# Designing a nanobody against a KTSC domain-containing protein

The target is a KTSC domain-containing protein from Pontibacillus.

Target sequence: MVQTTQFDQRKWNLKTFDKIGYDHDEKRLYIFYLNGSIVEFSNIEEGMVFQFIVSINKESFVKDTFYRYFLNRVIYKEASLSC

Starting nanobody, numbered sequentially along the chain: QVQLVESGGGLVQAGDSLRLSCAASGRTLNDYAVAWFRQAPGKEREFVAAIRWSTGTTYYADSVRGRFTISKDNAKNTVNLRMNSLKSEDTAIYYCAAFPFLAGSPGRVLRDEFYWGQGTQVTVSS

All structures and binding outcomes here come from a structure prediction model, and none has been measured experimentally.

## 1. R108→I

With R108→I, the binder is predicted to form its complex about as readily as the starting design. The change replaces a positive side chain in CDR3 with a branched hydrophobic one. Neither molecule docks with confidence, so there are no contacts to compare, and the starting design remains the parent.

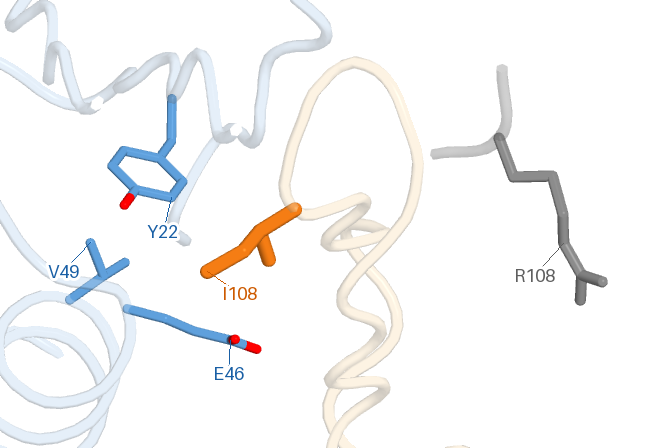
R108→I with target Y22, E46 and V49, the old binder laid onto the new pose; in the close-ups the old side chain is gray, the new one orange and target residues blue. Dashes in these pictures mark polar contacts in a single prediction; some don't hold up in repeat predictions, and the text doesn't count them.

## 2. A103→S

After A103→S, the binder shows a predicted affinity level with the parent's. Serine adds a hydroxyl to a small CDR3 side chain, but the model still cannot place the nanobody reliably. The change is not kept.

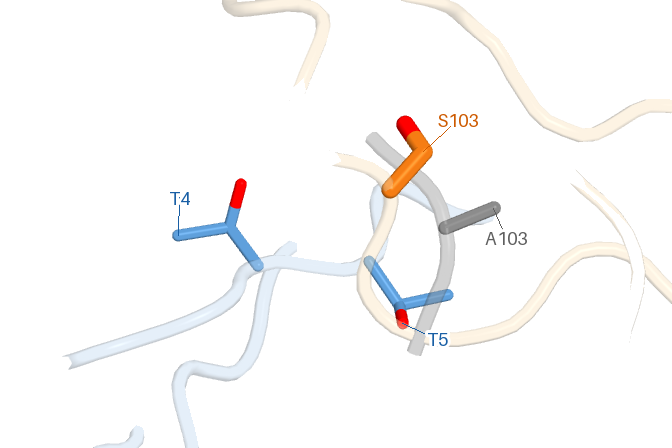
A103→S with target T4 and T5.

## 3. G104→Y

The G104→Y variant is predicted to bind about as tightly as the parent. Exchanging glycine for an aromatic ring adds bulk and restricts the CDR3 backbone, yet the binding mode is uncertain in both cases. A tie of this kind says little about what the position tolerates, and glycine stays.

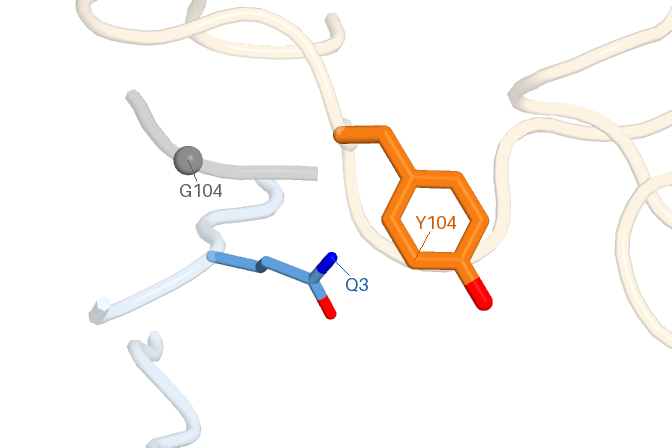
G104→Y with target Q3, the old binder laid onto the new pose.

## 4. L102→Y

The L102→Y substitution is essentially neutral for predicted affinity. Tyrosine offers CDR3 a flat ring and a hydrogen-bonding group in place of an aliphatic chain, but no dependable interface emerges. The parent is unchanged.

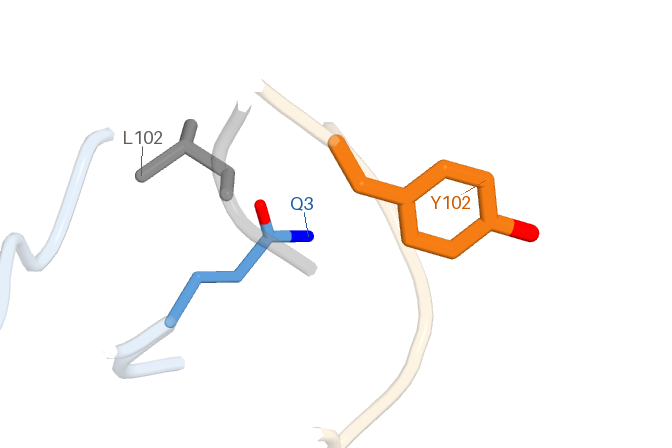
L102→Y with target Q3, the old binder laid onto the new pose.

## 5. Y59→V

The Y59→V variant roughly keeps its predicted affinity. Whereas the parent has no reliable placement, the variant docks with this CDR2 valine against target F50 and Q51. A hydrophobic side chain is a plausible partner for phenylalanine, but these contacts bring no overall advantage, and tyrosine is retained.

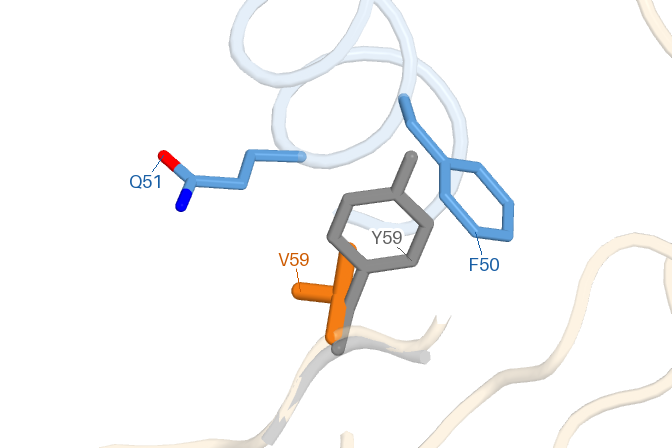
Y59→V with target F50 and Q51, the old binder laid onto the new pose.

## 6. L110→S

With L110→S, the binder is predicted to bind more strongly than the parent. An uncertain arrangement gives way to one in which S110, in CDR3, forms backbone-to-backbone hydrogen bonds with T4 and Q6 of the target's N-terminal strand. Because these bonds do not use the serine hydroxyl, the benefit is probably indirect: a smaller, polar residue may let the loop lie along the strand. This variant becomes the parent.

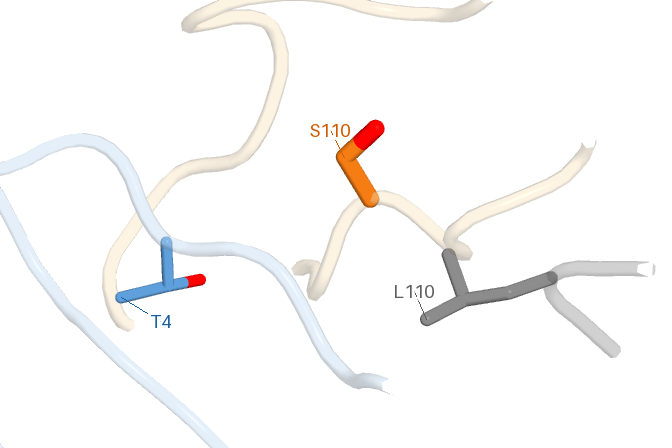
L110→S with target T4, the old binder laid onto the new pose.

## 7. Y59→R

If the binder takes Y59→R, its complex is expected to form less readily. In the parent, Y59 rests against target F50, while the arginine variant no longer docks convincingly. Valine also reached F50 in step 5, on a different parent, which suggests that this surface suits a ring or a hydrophobic group better than a flexible, charged chain. The change is rejected.

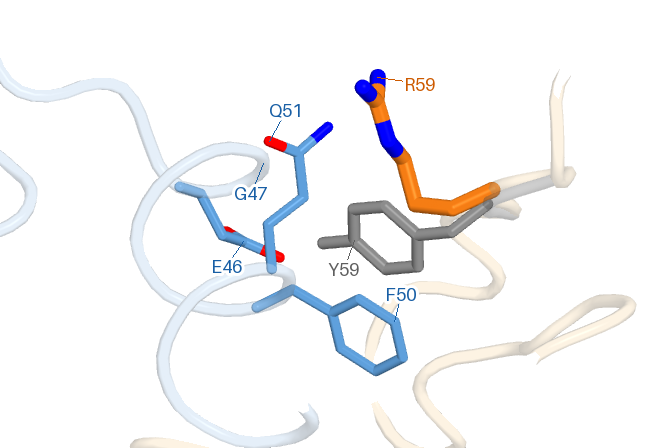
Y59→R with target E46, G47, F50 and Q51, the variant laid onto the parent's pose.

## 8. R111→P

After R111→P, the binder shows a large gain in predicted affinity. The CDR3 arginine only grazes target Q6, whereas proline nestles against target K11 and W12. Its ring is well suited to tryptophan, it may stiffen the loop, and it avoids placing a positive charge beside lysine.

The whole nanobody also shifts. In the framework, F37 and F47 now meet target F50 and G47 respectively, and R45 gains a backbone hydrogen bond to target Q51. Binder R52 gives up its salt bridge to target E46, binder F101 its packing on that same glutamate, and S110 its backbone bond to target T4. The gain may therefore reflect the new orientation as much as the proline's own contacts. The new parent carries L110→S + R111→P.

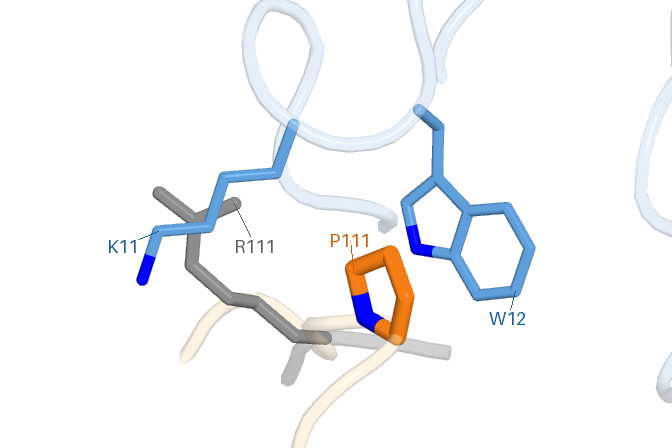
R111→P with target K11 and W12, the old binder laid onto the new pose.

## 9. R108→K

The R108→K variant is predicted to bind less tightly than the parent. R108 lies across target Q6, F7 and D8 and forms a salt bridge with target D18, while lysine holds no lasting contact. Charge alone appears insufficient, and arginine's reach and broad guanidinium group probably matter. Isoleucine's neutrality in step 1 is no contradiction, since that parent had no settled interface to lose. Arginine stays.

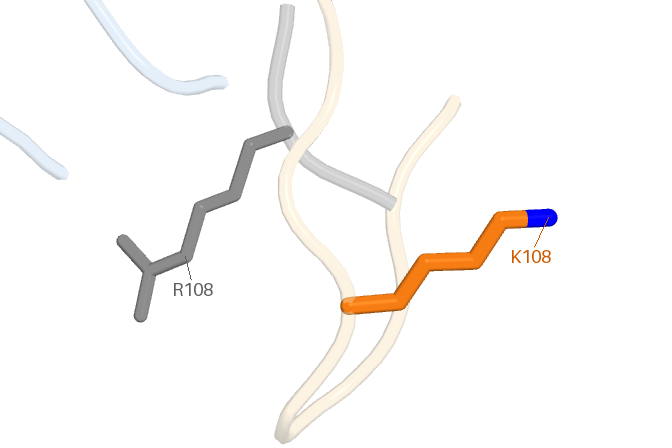
R108→K, the old binder laid onto the new pose, with no target residue close enough to be drawn.

## 10. V109→N

The V109→N substitution sharply reduces predicted affinity. V109, in CDR3, packs against target T5, pairs its backbone with target Q6 and D8, and makes a backbone hydrogen bond to target W12. Asparagine instead touches target Q6 and hydrogen-bonds to target K19.

The nanobody moves, and the framework contacts gained in step 8 disappear. Binder R52 and Y59 engage target E46, but this evidently does not compensate. Valine favors an extended backbone more than asparagine does, so the change plausibly undermines pairing with the target strand. It is discarded.

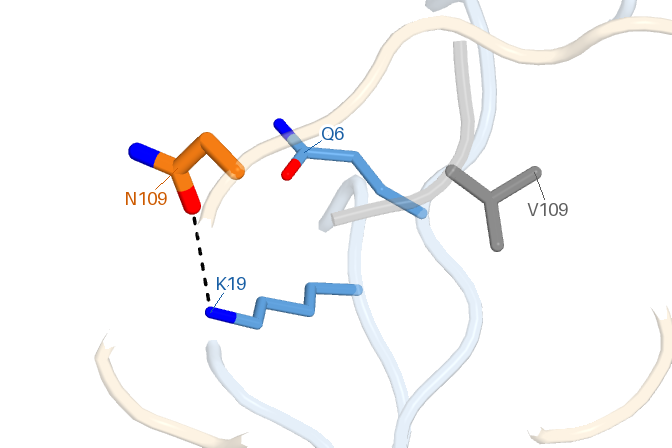
V109→N with target Q6 and K19, the old binder laid onto the new pose.

## 11. P111→E

The P111→E variant suffers a large loss of predicted affinity. Proline's contacts with target K11 and W12 vanish, and glutamate finds no stable partner, although it could in principle pair with the lysine. The binder reorients, losing its F37, R45 and F47 contacts, while its R52 and F101 return to target E46 and its Y59 meets target G47. Both arginine and glutamate thus fare much worse than proline, suggesting that a compact, rigid ring matters more than either charge. Proline is retained.

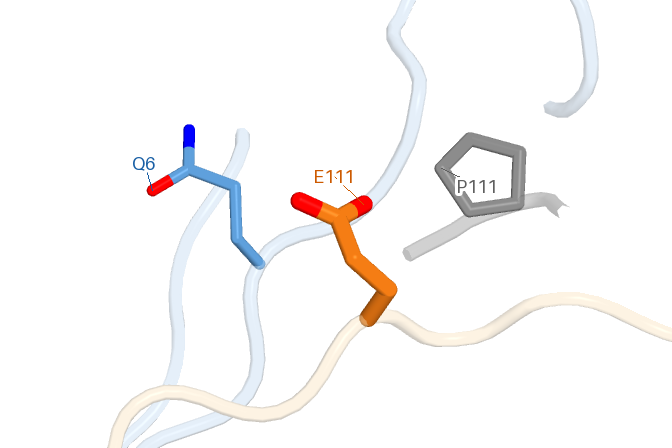
P111→E with target Q6, the old binder laid onto the new pose.

## 12. G104→S

With G104→S, the binder is predicted to bind more weakly than the parent. G104 makes a backbone-to-backbone hydrogen bond with target T4, but serine merely brushes target Q3. Binder F37 and R45 also lose their contacts with target F50 and Q51. Binder L102 reaching target V49 and binder D62 moving away from the like-charged target E45 do not offset these losses. The docked loop may need glycine's small size or backbone freedom, a demand that step 3 could not reveal without a defined complex. The parent stands.

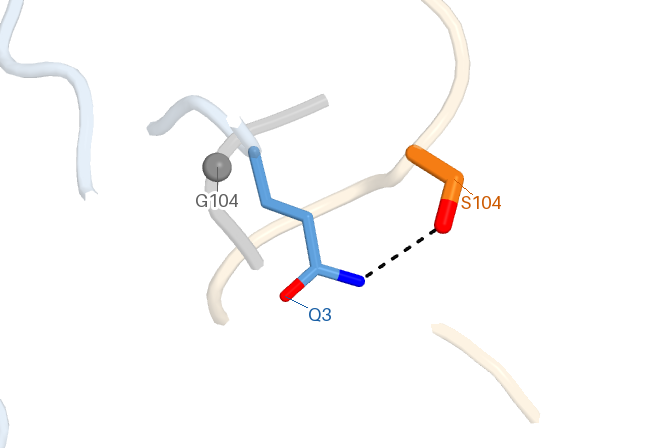
G104→S with target Q3, the old binder laid onto the new pose.

## 13. F101→Y

If the binder undergoes F101→Y, its complex is expected to form far more readily. F101, in CDR3, sits against F50 and I53 of the target helix. Tyrosine preserves both contacts, extends the packing to target E46 and V49, and hydrogen-bonds to E46. The site seems to suit a ring with a polar tip, which can cover the hydrophobic surface and satisfy the carboxylate at its edge. The backbone bond between binder R45 and target Q51 is lost, but the change is carried forward into the new parent.

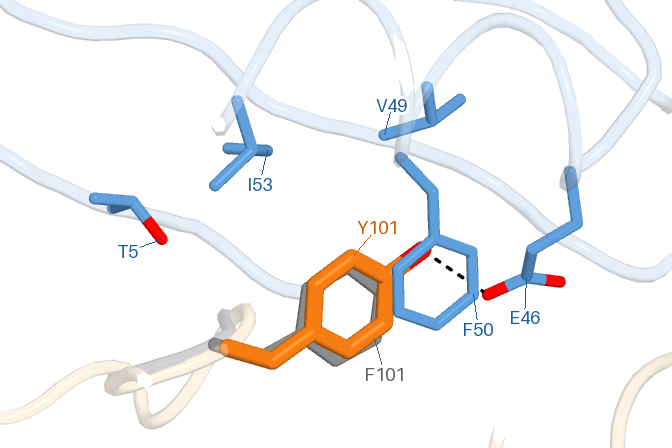
F101→Y with target T5, E46, V49, F50 and I53.

## 14. V109→I

After V109→I, the binder shows a large loss in predicted affinity. Isoleucine keeps all of valine's contacts and adds one with target F7, so the local picture does not explain the result. Elsewhere, binder G104 loses its backbone bond to target T4, possibly because the extra carbon nudges the loop. Together with step 10, this suggests that the position requires valine's particular size as well as its strand-forming character. Valine stays.

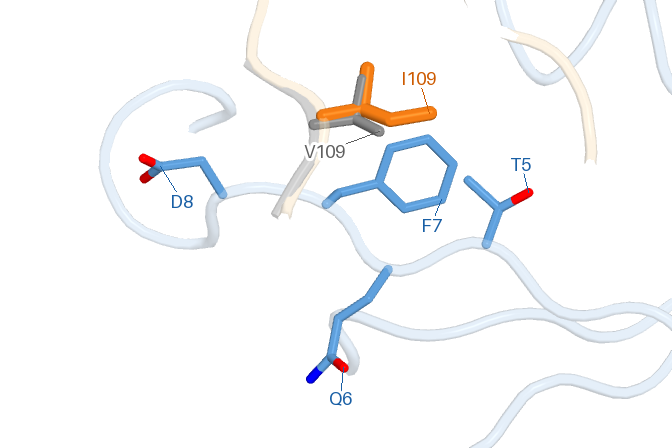
V109→I with target T5, Q6, F7 and D8.

## 15. G104→S

The G104→S variant, now made on the parent containing Y101, is predicted to bind far less tightly. The backbone bond to target T4 again disappears, and serine has no persistent contact to replace it. The same direction of effect on two parents supports the inference that even a small side chain disturbs this part of the docked loop. The change is rejected.

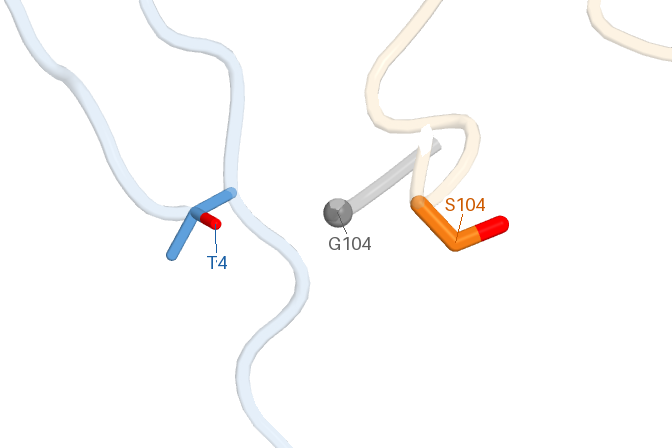
G104→S with target T4.

## 16. R52→K

The R52→K substitution is approximately neutral for predicted affinity. The CDR2 arginine hydrogen-bonds to target Q3, whereas lysine makes only glancing contact with it. That bond appears to contribute little, in contrast to the contacts of R108. The parent is retained.

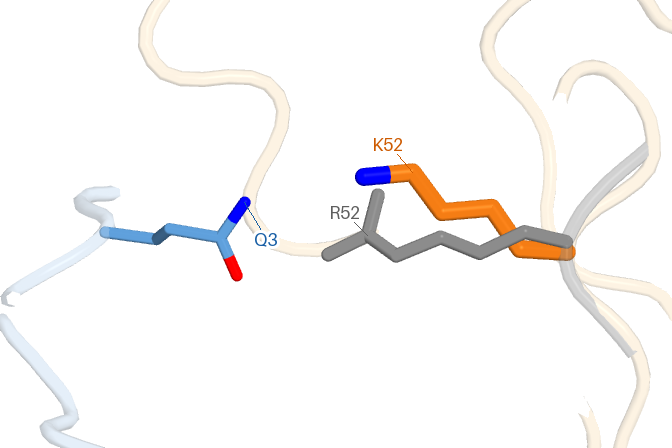
R52→K with target Q3.

## The final design and what the target favors

The best design is the one from step 13, carrying F101→Y + L110→S + R111→P. It is predicted to bind far better than the starting nanobody, and its interface is modelled with confidence.

Final sequence: QVQLVESGGGLVQAGDSLRLSCAASGRTLNDYAVAWFRQAPGKEREFVAAIRWSTGTTYYADSVRGRFTISKDNAKNTVNLRMNSLKSEDTAIYYCAAFPYLAGSPGRVSPDEFYWGQGTQVTVSS

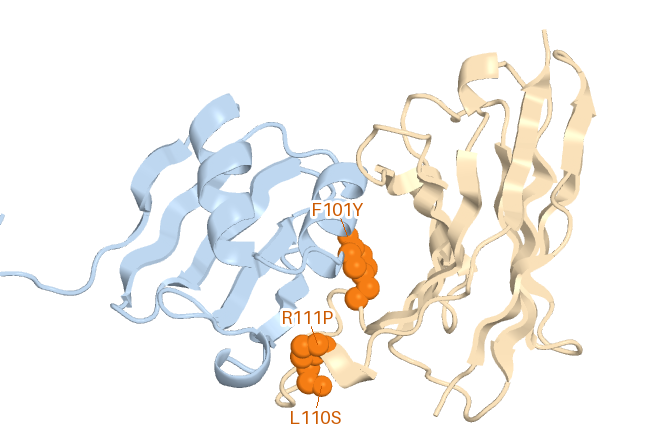
The final complex, with the target pale blue, the binder pale orange and side chains that differ from the start as orange spheres.

The predictions favor a binder that engages two neighboring surfaces. Along the target's N-terminal strand and the adjoining loop, binder A103 and G104 pair their backbones with target T4, and binder V109 with target Q6 and D8. This arrangement appears to want glycine at 104, valine at 109 and serine rather than leucine at 110. Arginine at 108 reaches target D18, proline at 111 fits against target K11 and W12, and binder D112 forms a salt bridge with that lysine.

On the target helix, F50, I53 and V54 are covered largely by the binder's aromatic residues F37, F47, Y59, F99, Y101, F114 and W116, although most of these were never varied. Tyrosine is favored at 101, where it also hydrogen-bonds to target E46.

The predictions argue against arginine at binder position 59, either charge at 111, and changes that disturb the backbone pairing, even when they look conservative. Serine at 104, lysine at 108 and isoleucine at 109 all lower predicted affinity, whereas position 52 accepts either arginine or lysine.